# Mutating a minibinder against a phosphatase regulatory subunit

The target is serine/threonine-protein phosphatase 6 regulatory subunit 2-like, from Mesangiospermae.

Target sequence: MFVVAFFFFFLQVETILDKDSYTLEELLDEDEIIQECKALNNRLINFLREKPQVEQLLRYIVEEADSDAEKKRTIKFPFIACEIFTCEVDIILRTLVDDRELMDLLFSFLEPDRNHSTQLAGYFSKVVICLLMRKTMPFMNYIQVSNLPY

Starting binder: QPLPFDLAELKKMFREHKDKFDAFIARVRAVTEHAEEEVEEEEDDEEVSEEEKEQKKQAAEDFRALLDELKALKALLESDD

Predicted complex (target, then binder):
Amino acid sequence: MFVVAFFFFFLQVETILDKDSYTLEELLDEDEIIQECKALNNRLINFLREKPQVEQLLRYIVEEADSDAEKKRTIKFPFIACEIFTCEVDIILRTLVDDRELMDLLFSFLEPDRNHSTQLAGYFSKVVICLLMRKTMPFMNYIQVSNLPY
Amino acid sequence: QPLPFDLAELKKMFREHKDKFDAFIARVRAVTEHAEEEVEEEEDDEEVSEEEKEQKKQAAEDFRALLDELKALKALLESDD
């Protein structure tokens, strides 16, 4: 029993990060991913904070999955992406708010073509509330220079 | 409680760009009201599953929460010190 629990503990996020190559999806699929973010796991945060990862997390939230996509893509990964942003890890949020392209991607959710999933509306709203609370100045800077519709 | 930002500078930015901030609030309001109208229109529609009705209700509530936070920020930025 202790040996199995011990290996399960070490097969978490750290085991994935030790591989020669790994994907964002492998990390998002681990049960402890949010716990590791909240614990400020340095190796995990240094991977997630990079622009390609932040961009993909945003796409899980603001883009509808293809009709034939796996349930992980349509249900789990949008949820986990929202939870990662709402962990309020400063360096991850900084990547988002300091990049005009990423902010434009996030707020593309509000474009007039509004055939969006109700589930994604909730995740979008939670992320924006987080930015209003934790990154108020960068948010206001974006609004003043943005060309958001209407 | 202390705010994590320079309130005087935020008030200045708001005054200089009020139209853009108001336009953003108006966009969120339109999305919120549309979502709420769908919930009311589908309340008695038996062809919509109960799970779908609940999801739409939750989404409307989430948009309303965002709108309320934006209004609170606006009120703070318009207030006298």

All structures and binding outcomes here are predicted by computer, and none has been measured.

## Step 1

Q: The binder's L10 touches target T136, M137 and M140, its K20 hydrogen-bonds to the backbone of target Q144 and S146, and its D62 meets target G122. Are L to F at position 10, K to V at position 20 and D to T at position 62 likely to make it stickier?

A: No, likely far less sticky, so the starting design remains the incumbent, the best so far. The binder shifts, its F10 keeps only target T136, and its T62 moves to target A121. Binder V20 touches target I143 and Q144, but its side chain cannot hydrogen-bond, a plausible part of the cost.

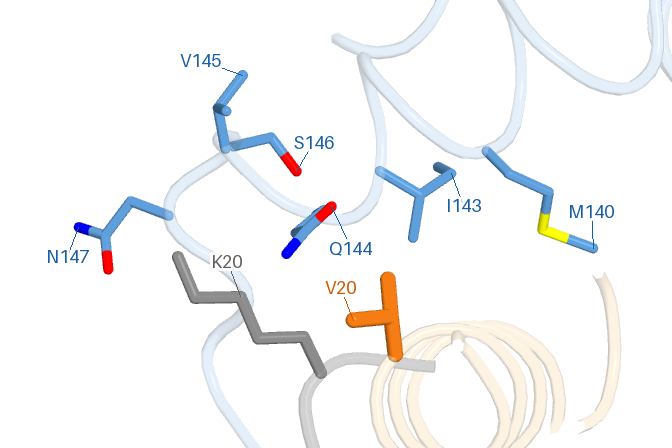
K to V at position 20 near target I143, Q144 and S146, with the old side chain gray, the new one orange and target residues blue. Each close-up shows one of several predicted models, with close polar atoms joined by dashes; the text goes by what most predictions agree on, which may be fewer bonds.

## Step 2

Q: Binder F24 nestles among target F107, L110, F139, I143 and L148, while binder V31 grazes target L110 and binder D62 meets target G122. Rate F to L at position 24, V to A at position 31 and D to M at position 62: helps, hurts, or neutral?

A: Hurts predicted binding greatly. Binder M62 adds target K126 and binder A31 still grazes the target, but binder L24 no longer reaches target L110 or F139. Leucine may give up packing without offering anything in exchange.

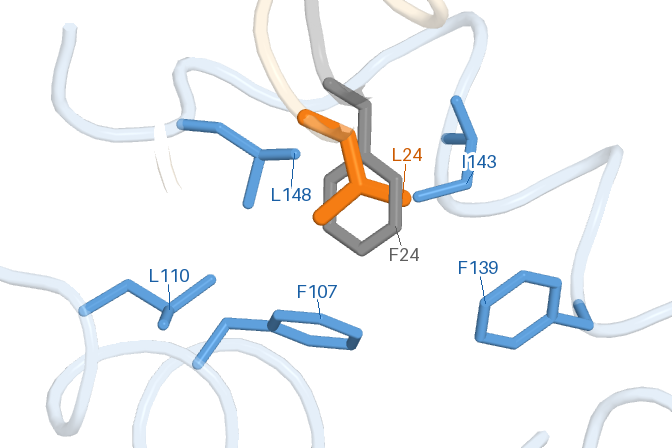
F to L at position 24 among target F107, L110, F139, I143 and L148.

## Step 3

Q: Binder L66 rests against target S125, V128 and I129, the last of which binder E69 also touches. Does the variant with L to Q at position 66 and E to Q at position 69 enhance binding?

A: No, it sharply reduces predicted binding. No reliable bound structure emerges, so the new contacts are unknown. A polar amide at position 66 probably suits the target's valine and isoleucine poorly.

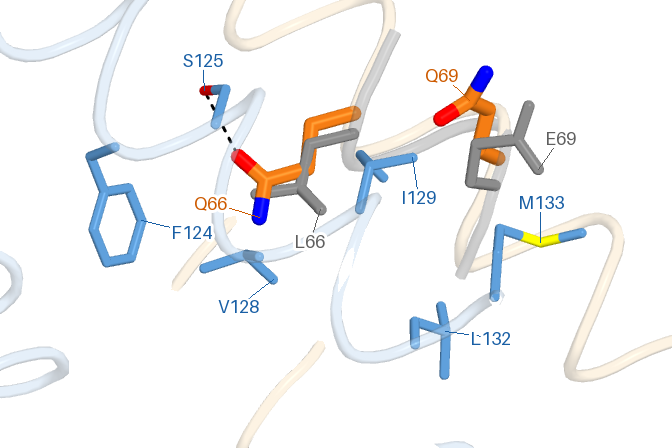
L to Q at position 66 and E to Q at position 69 near target V128, I129 and L132.

## Step 4

Q: Binder F5 has no steady contact, binder H17 hydrogen-bonds to target Q144, and binder K20 bonds to the target backbone. Could you say whether F to N at position 5, H to S at position 17 and K to L at position 20 are likely to hurt the interaction?

A: No, it probably stays about the same, and the incumbent is kept. The old hydrogen bonds disappear, but binder E16 now bonds to target Q144 and binder L77 touches target M140, which may compensate.

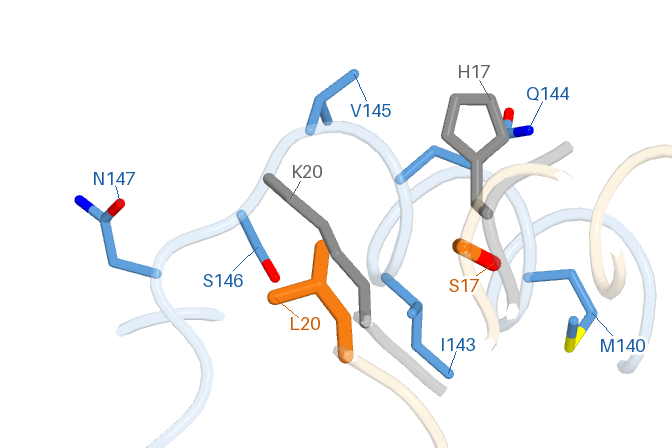
K to L at position 20 and H to S at position 17 near target I143, Q144 and S146.

## Step 5

Q: Binder M13 touches target M137, M140 and N141, binder D62 meets target G122, and binder L66 covers target S125, V128 and I129. Do M to K at position 13, D to E at position 62 and L to A at position 66 compromise recognition?

A: Yes, predicted recognition is severely compromised, and the binder cannot be placed with confidence. Losing two large hydrophobic side chains at once is a likely cause.

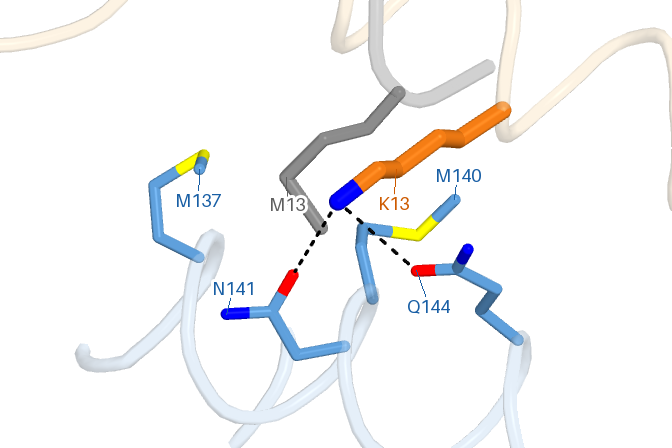
M to K at position 13 near target M137, M140 and N141.

## Step 6

Q: Binder F5 lacks a steady partner, while binder A59 and E69 touch target T118 and I129, respectively. Are F to Y at position 5, A to L at position 59 and E to S at position 69 likely to make the binder stickier?

A: No, likely much less sticky. Binder S69 only brushes the target, yet binder Y5 gains target T136 and M137, and binder L59 adds target A121. These contacts do not explain so large a drop.

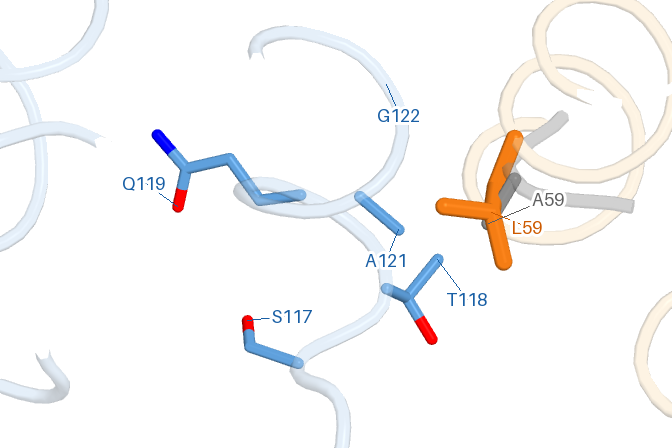
A to L at position 59 near target T118 and A121.

## Step 7

Q: Binder F14 grazes target M140, binder F24 sits in the hydrophobic patch around target F107 and I143, and binder F63 touches target F109 and A121. Rate F to Q at position 14, F to R at position 24 and F to Y at position 63: helps, hurts, or neutral?

A: Helps predicted binding, and this variant becomes the incumbent. Binder R24 still lies against target I143 and L148 and adds a hydrogen bond to target S146, while binder Q14 and Y63 keep the old contacts. Arginine's long stem and polar tip may suit the patch's edge, though no single mutation can be credited.

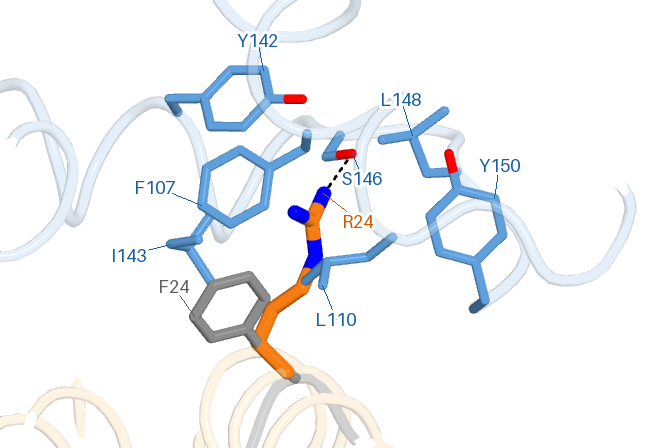
F to R at position 24 near target I143, S146 and L148.

## Step 8

Q: Binder V31 grazes target L110, and binder E69 now touches target I129 and L132. Does the variant with V to A at position 31 and E to D at position 69 enhance binding?

A: No, it greatly reduces modelled binding. Binder A31 keeps its faint contact, while binder D69 barely reaches either partner. Aspartate retains the charge with less carbon for packing, possibly a poor trade beside hydrophobic residues.

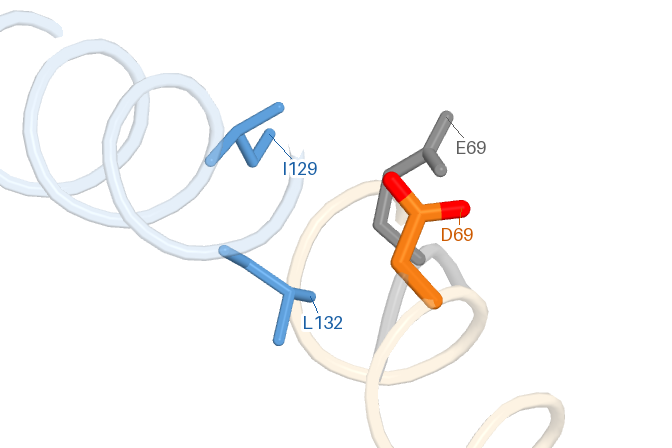
E to D at position 69 beside target I129 and L132.

## Step 9

Q: Binder A59 touches target T118, binder Y63 meets target F109 and A121, and binder E69 meets target I129 and L132. Could you say whether A to G at position 59, Y to F at position 63 and E to R at position 69 are likely to hurt the interaction?

A: Yes, they likely hurt it badly. Binder F63 adds target L110 and F124, but binder G59 hardly reaches the target and binder R69 loses target L132. Glycine may also loosen the binder's third helix.

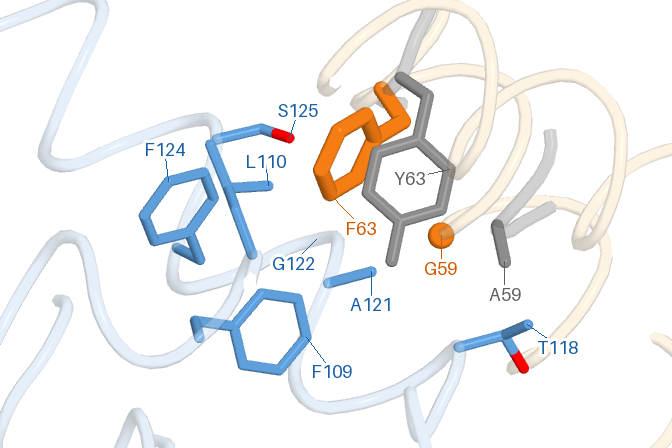
Y to F at position 63 and A to G at position 59 near target F109, T118 and A121.

## Step 10

Q: Binder F21 leans on target M140 and I143, and binder E69 on target I129 and L132. Do F to L at position 21 and E to A at position 69 compromise recognition?

A: No, predicted recognition improves, and both mutations join the incumbent. Binder L21 only skims its partners and binder A69 keeps target L132, so extra packing is not the explanation. Alanine may help by removing a charge from a hydrophobic surface while favoring the helix.

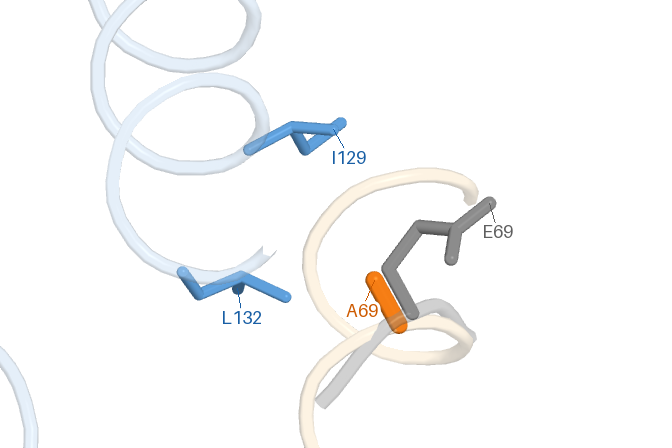
E to A at position 69 beside target I129 and L132.

## Step 11

Q: Binder F5 now touches target T136, binder L10 meets target M137 and M140, and binder D62 meets target G122. Are F to M at position 5, L to F at position 10 and D to N at position 62 likely to make the binder stickier?

A: No, likely far less sticky. Binder M5 has no steady contact, and binder N62 stays on target G122. Binder F10 reaches target N141 as binder M13 loses it, suggesting that the ring crowds its neighbors.

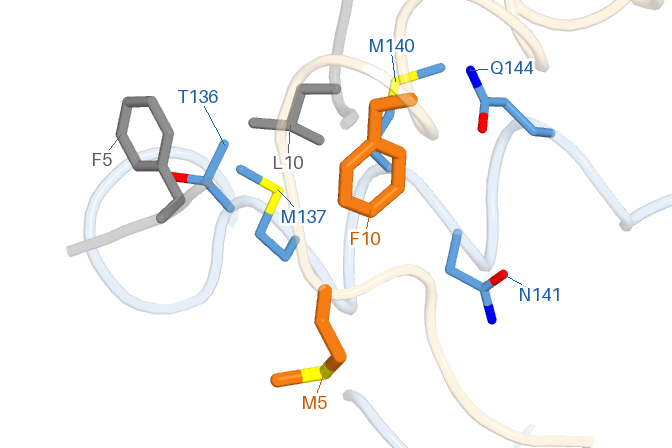
L to F at position 10 and F to M at position 5 near target T136, M137 and M140.

## Step 12

Q: Binder F5 touches target T136, binder M13 meets target N141 and Q144, and binder A69 meets target L132. Rate F to L at position 5, M to Y at position 13 and A to Y at position 69: helps, hurts, or neutral?

A: Hurts, by prediction. Binder Y69 adds target I129 and M133, but binder L5 loses target T136 and binder Y13 loses target N141. Those losses may outweigh the gain.

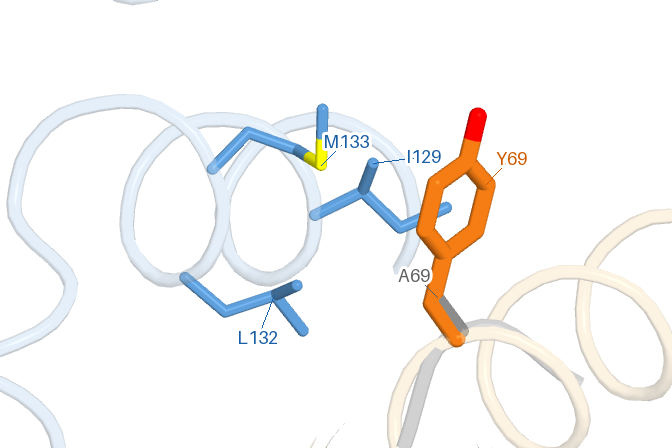
A to Y at position 69 beside target I129, L132 and M133.

## Step 13

Q: Binder A59 touches target T118, binder D62 meets target G122, and binder L70 meets target L132 and F139. Does the variant with A to K at position 59, D to H at position 62 and L to F at position 70 enhance binding?

A: Yes, it enhances predicted binding and becomes the incumbent. Binder K59 hydrogen-bonds to the backbone of target H116, the backbone of binder H62 bonds to target S125, and binder F70 adds target F107 and V128. Fuller hydrophobic packing and new polar contacts may both contribute.

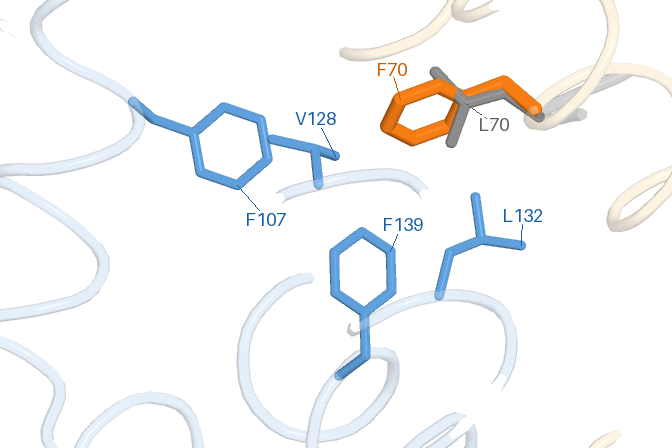
L to F at position 70 among target F107, V128, L132 and F139.

## Step 14

Q: Binder Q1 and Q58 graze target R134 and T118, respectively, and binder E52 has no steady partner. Could you say whether Q to N at position 1, E to D at position 52 and Q to L at position 58 are likely to hurt the interaction?

A: No, it is expected to stay about the same, so the incumbent stands. Binder L58 settles against target T118, while binder N1 and D52 make no lasting contact. These positions seem peripheral.

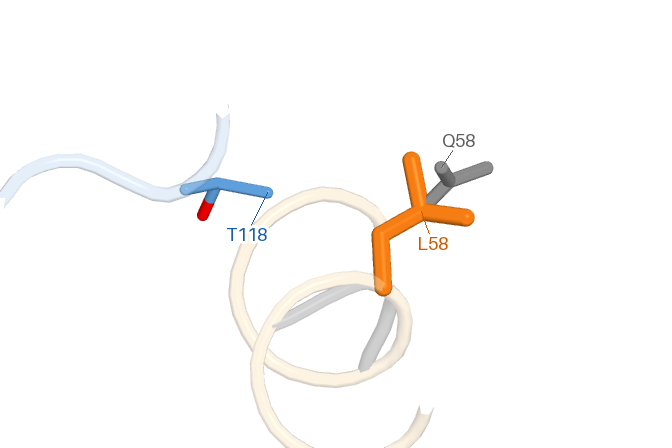
Q to L at position 58 beside target T118.

## Step 15

Q: Binder E40 has no steady contact, binder A65 brushes target I129, and binder L73 rests on target L132. Do E to A at position 40, A to E at position 65 and L to Q at position 73 compromise recognition?

A: Yes, computed recognition suffers severely, with no dependable bound arrangement. Placing a charge and an amide beside the target's hydrophobic I129 and L132 is a plausible cause.

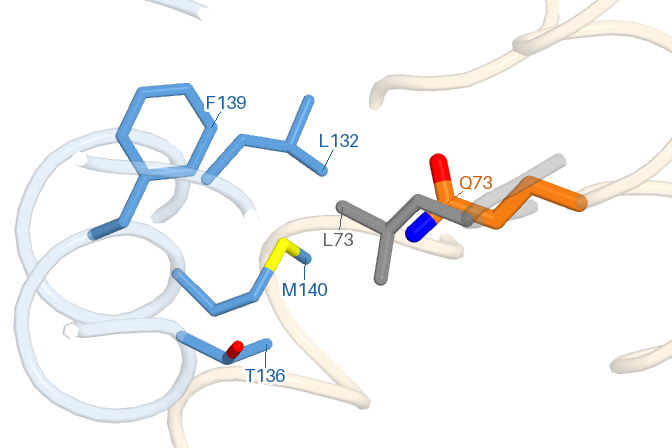
L to Q at position 73, overlaid on the incumbent's pose, near target L132, T136, F139 and M140.

## Step 16

Q: Binder P2 has no steady contact, and binder V31 now rests on target L110. Are P to L at position 2 and V to H at position 31 likely to make the binder stickier?

A: No, likely less sticky. Binder L2 finds no steady partner. Binder H31 hydrogen-bonds to the backbone of target L110 while binder R27 loses its bond there, so histidine may displace a more useful interaction.

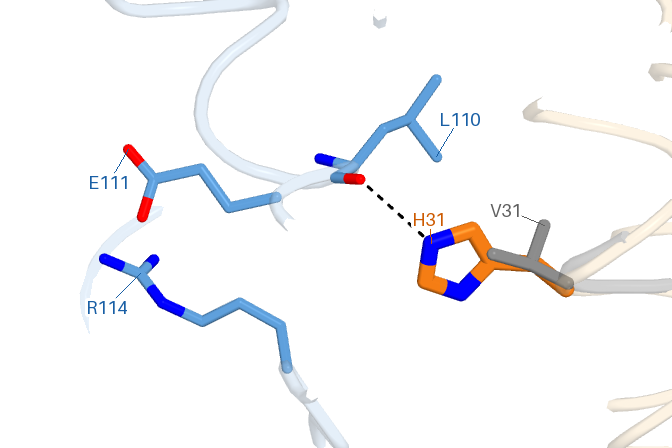
V to H at position 31 near target L110, E111 and R114.

## The best design and what the target wants

The step 13 design is the best overall and is predicted to bind far better than the start. It carries the mutations from steps 7, 10 and 13.

Final binder: QPLPFDLAELKKMQREHKDKLDARIARVRAVTEHAEEEVEEEEDDEEVSEEEKEQKKQKAEHYRALLDAFKALKALLESDD

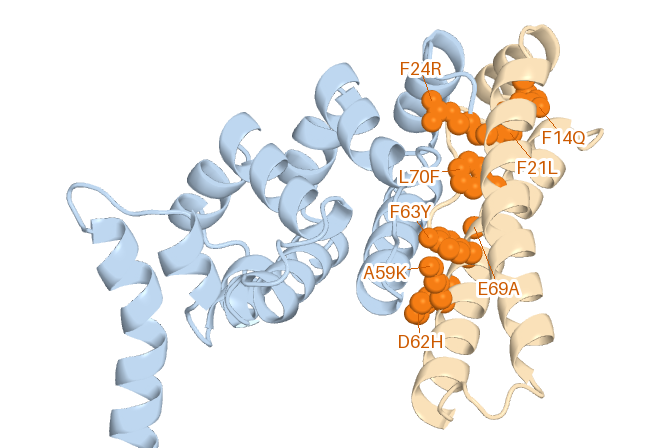
The final complex, with the target pale blue, the binder pale orange and side chains that differ from the start as orange spheres.

Because mutations come in groups, preferences at single positions are inferences. The predictions favor a hydrophobic center, with binder L66, F70 and L73 covering target F107, V128, L132 and F139, and small, uncharged binder A69 alongside. Flexible nonpolar side chains, binder L10, M13 and L21, cover the area around target M137 and M140.

At the edges, they favor side chains that both pack and hydrogen-bond: binder R24 toward target S146, binder R27 toward target L110, and binder K59 and Y63 toward target H116. At binder position 62, histidine is the only replacement found in an improved design.

The predictions argue against polar or charged replacements at binder positions 13, 65, 66 and 73, shrinking position 66, phenylalanine at position 10, and new contacts that displace existing ones.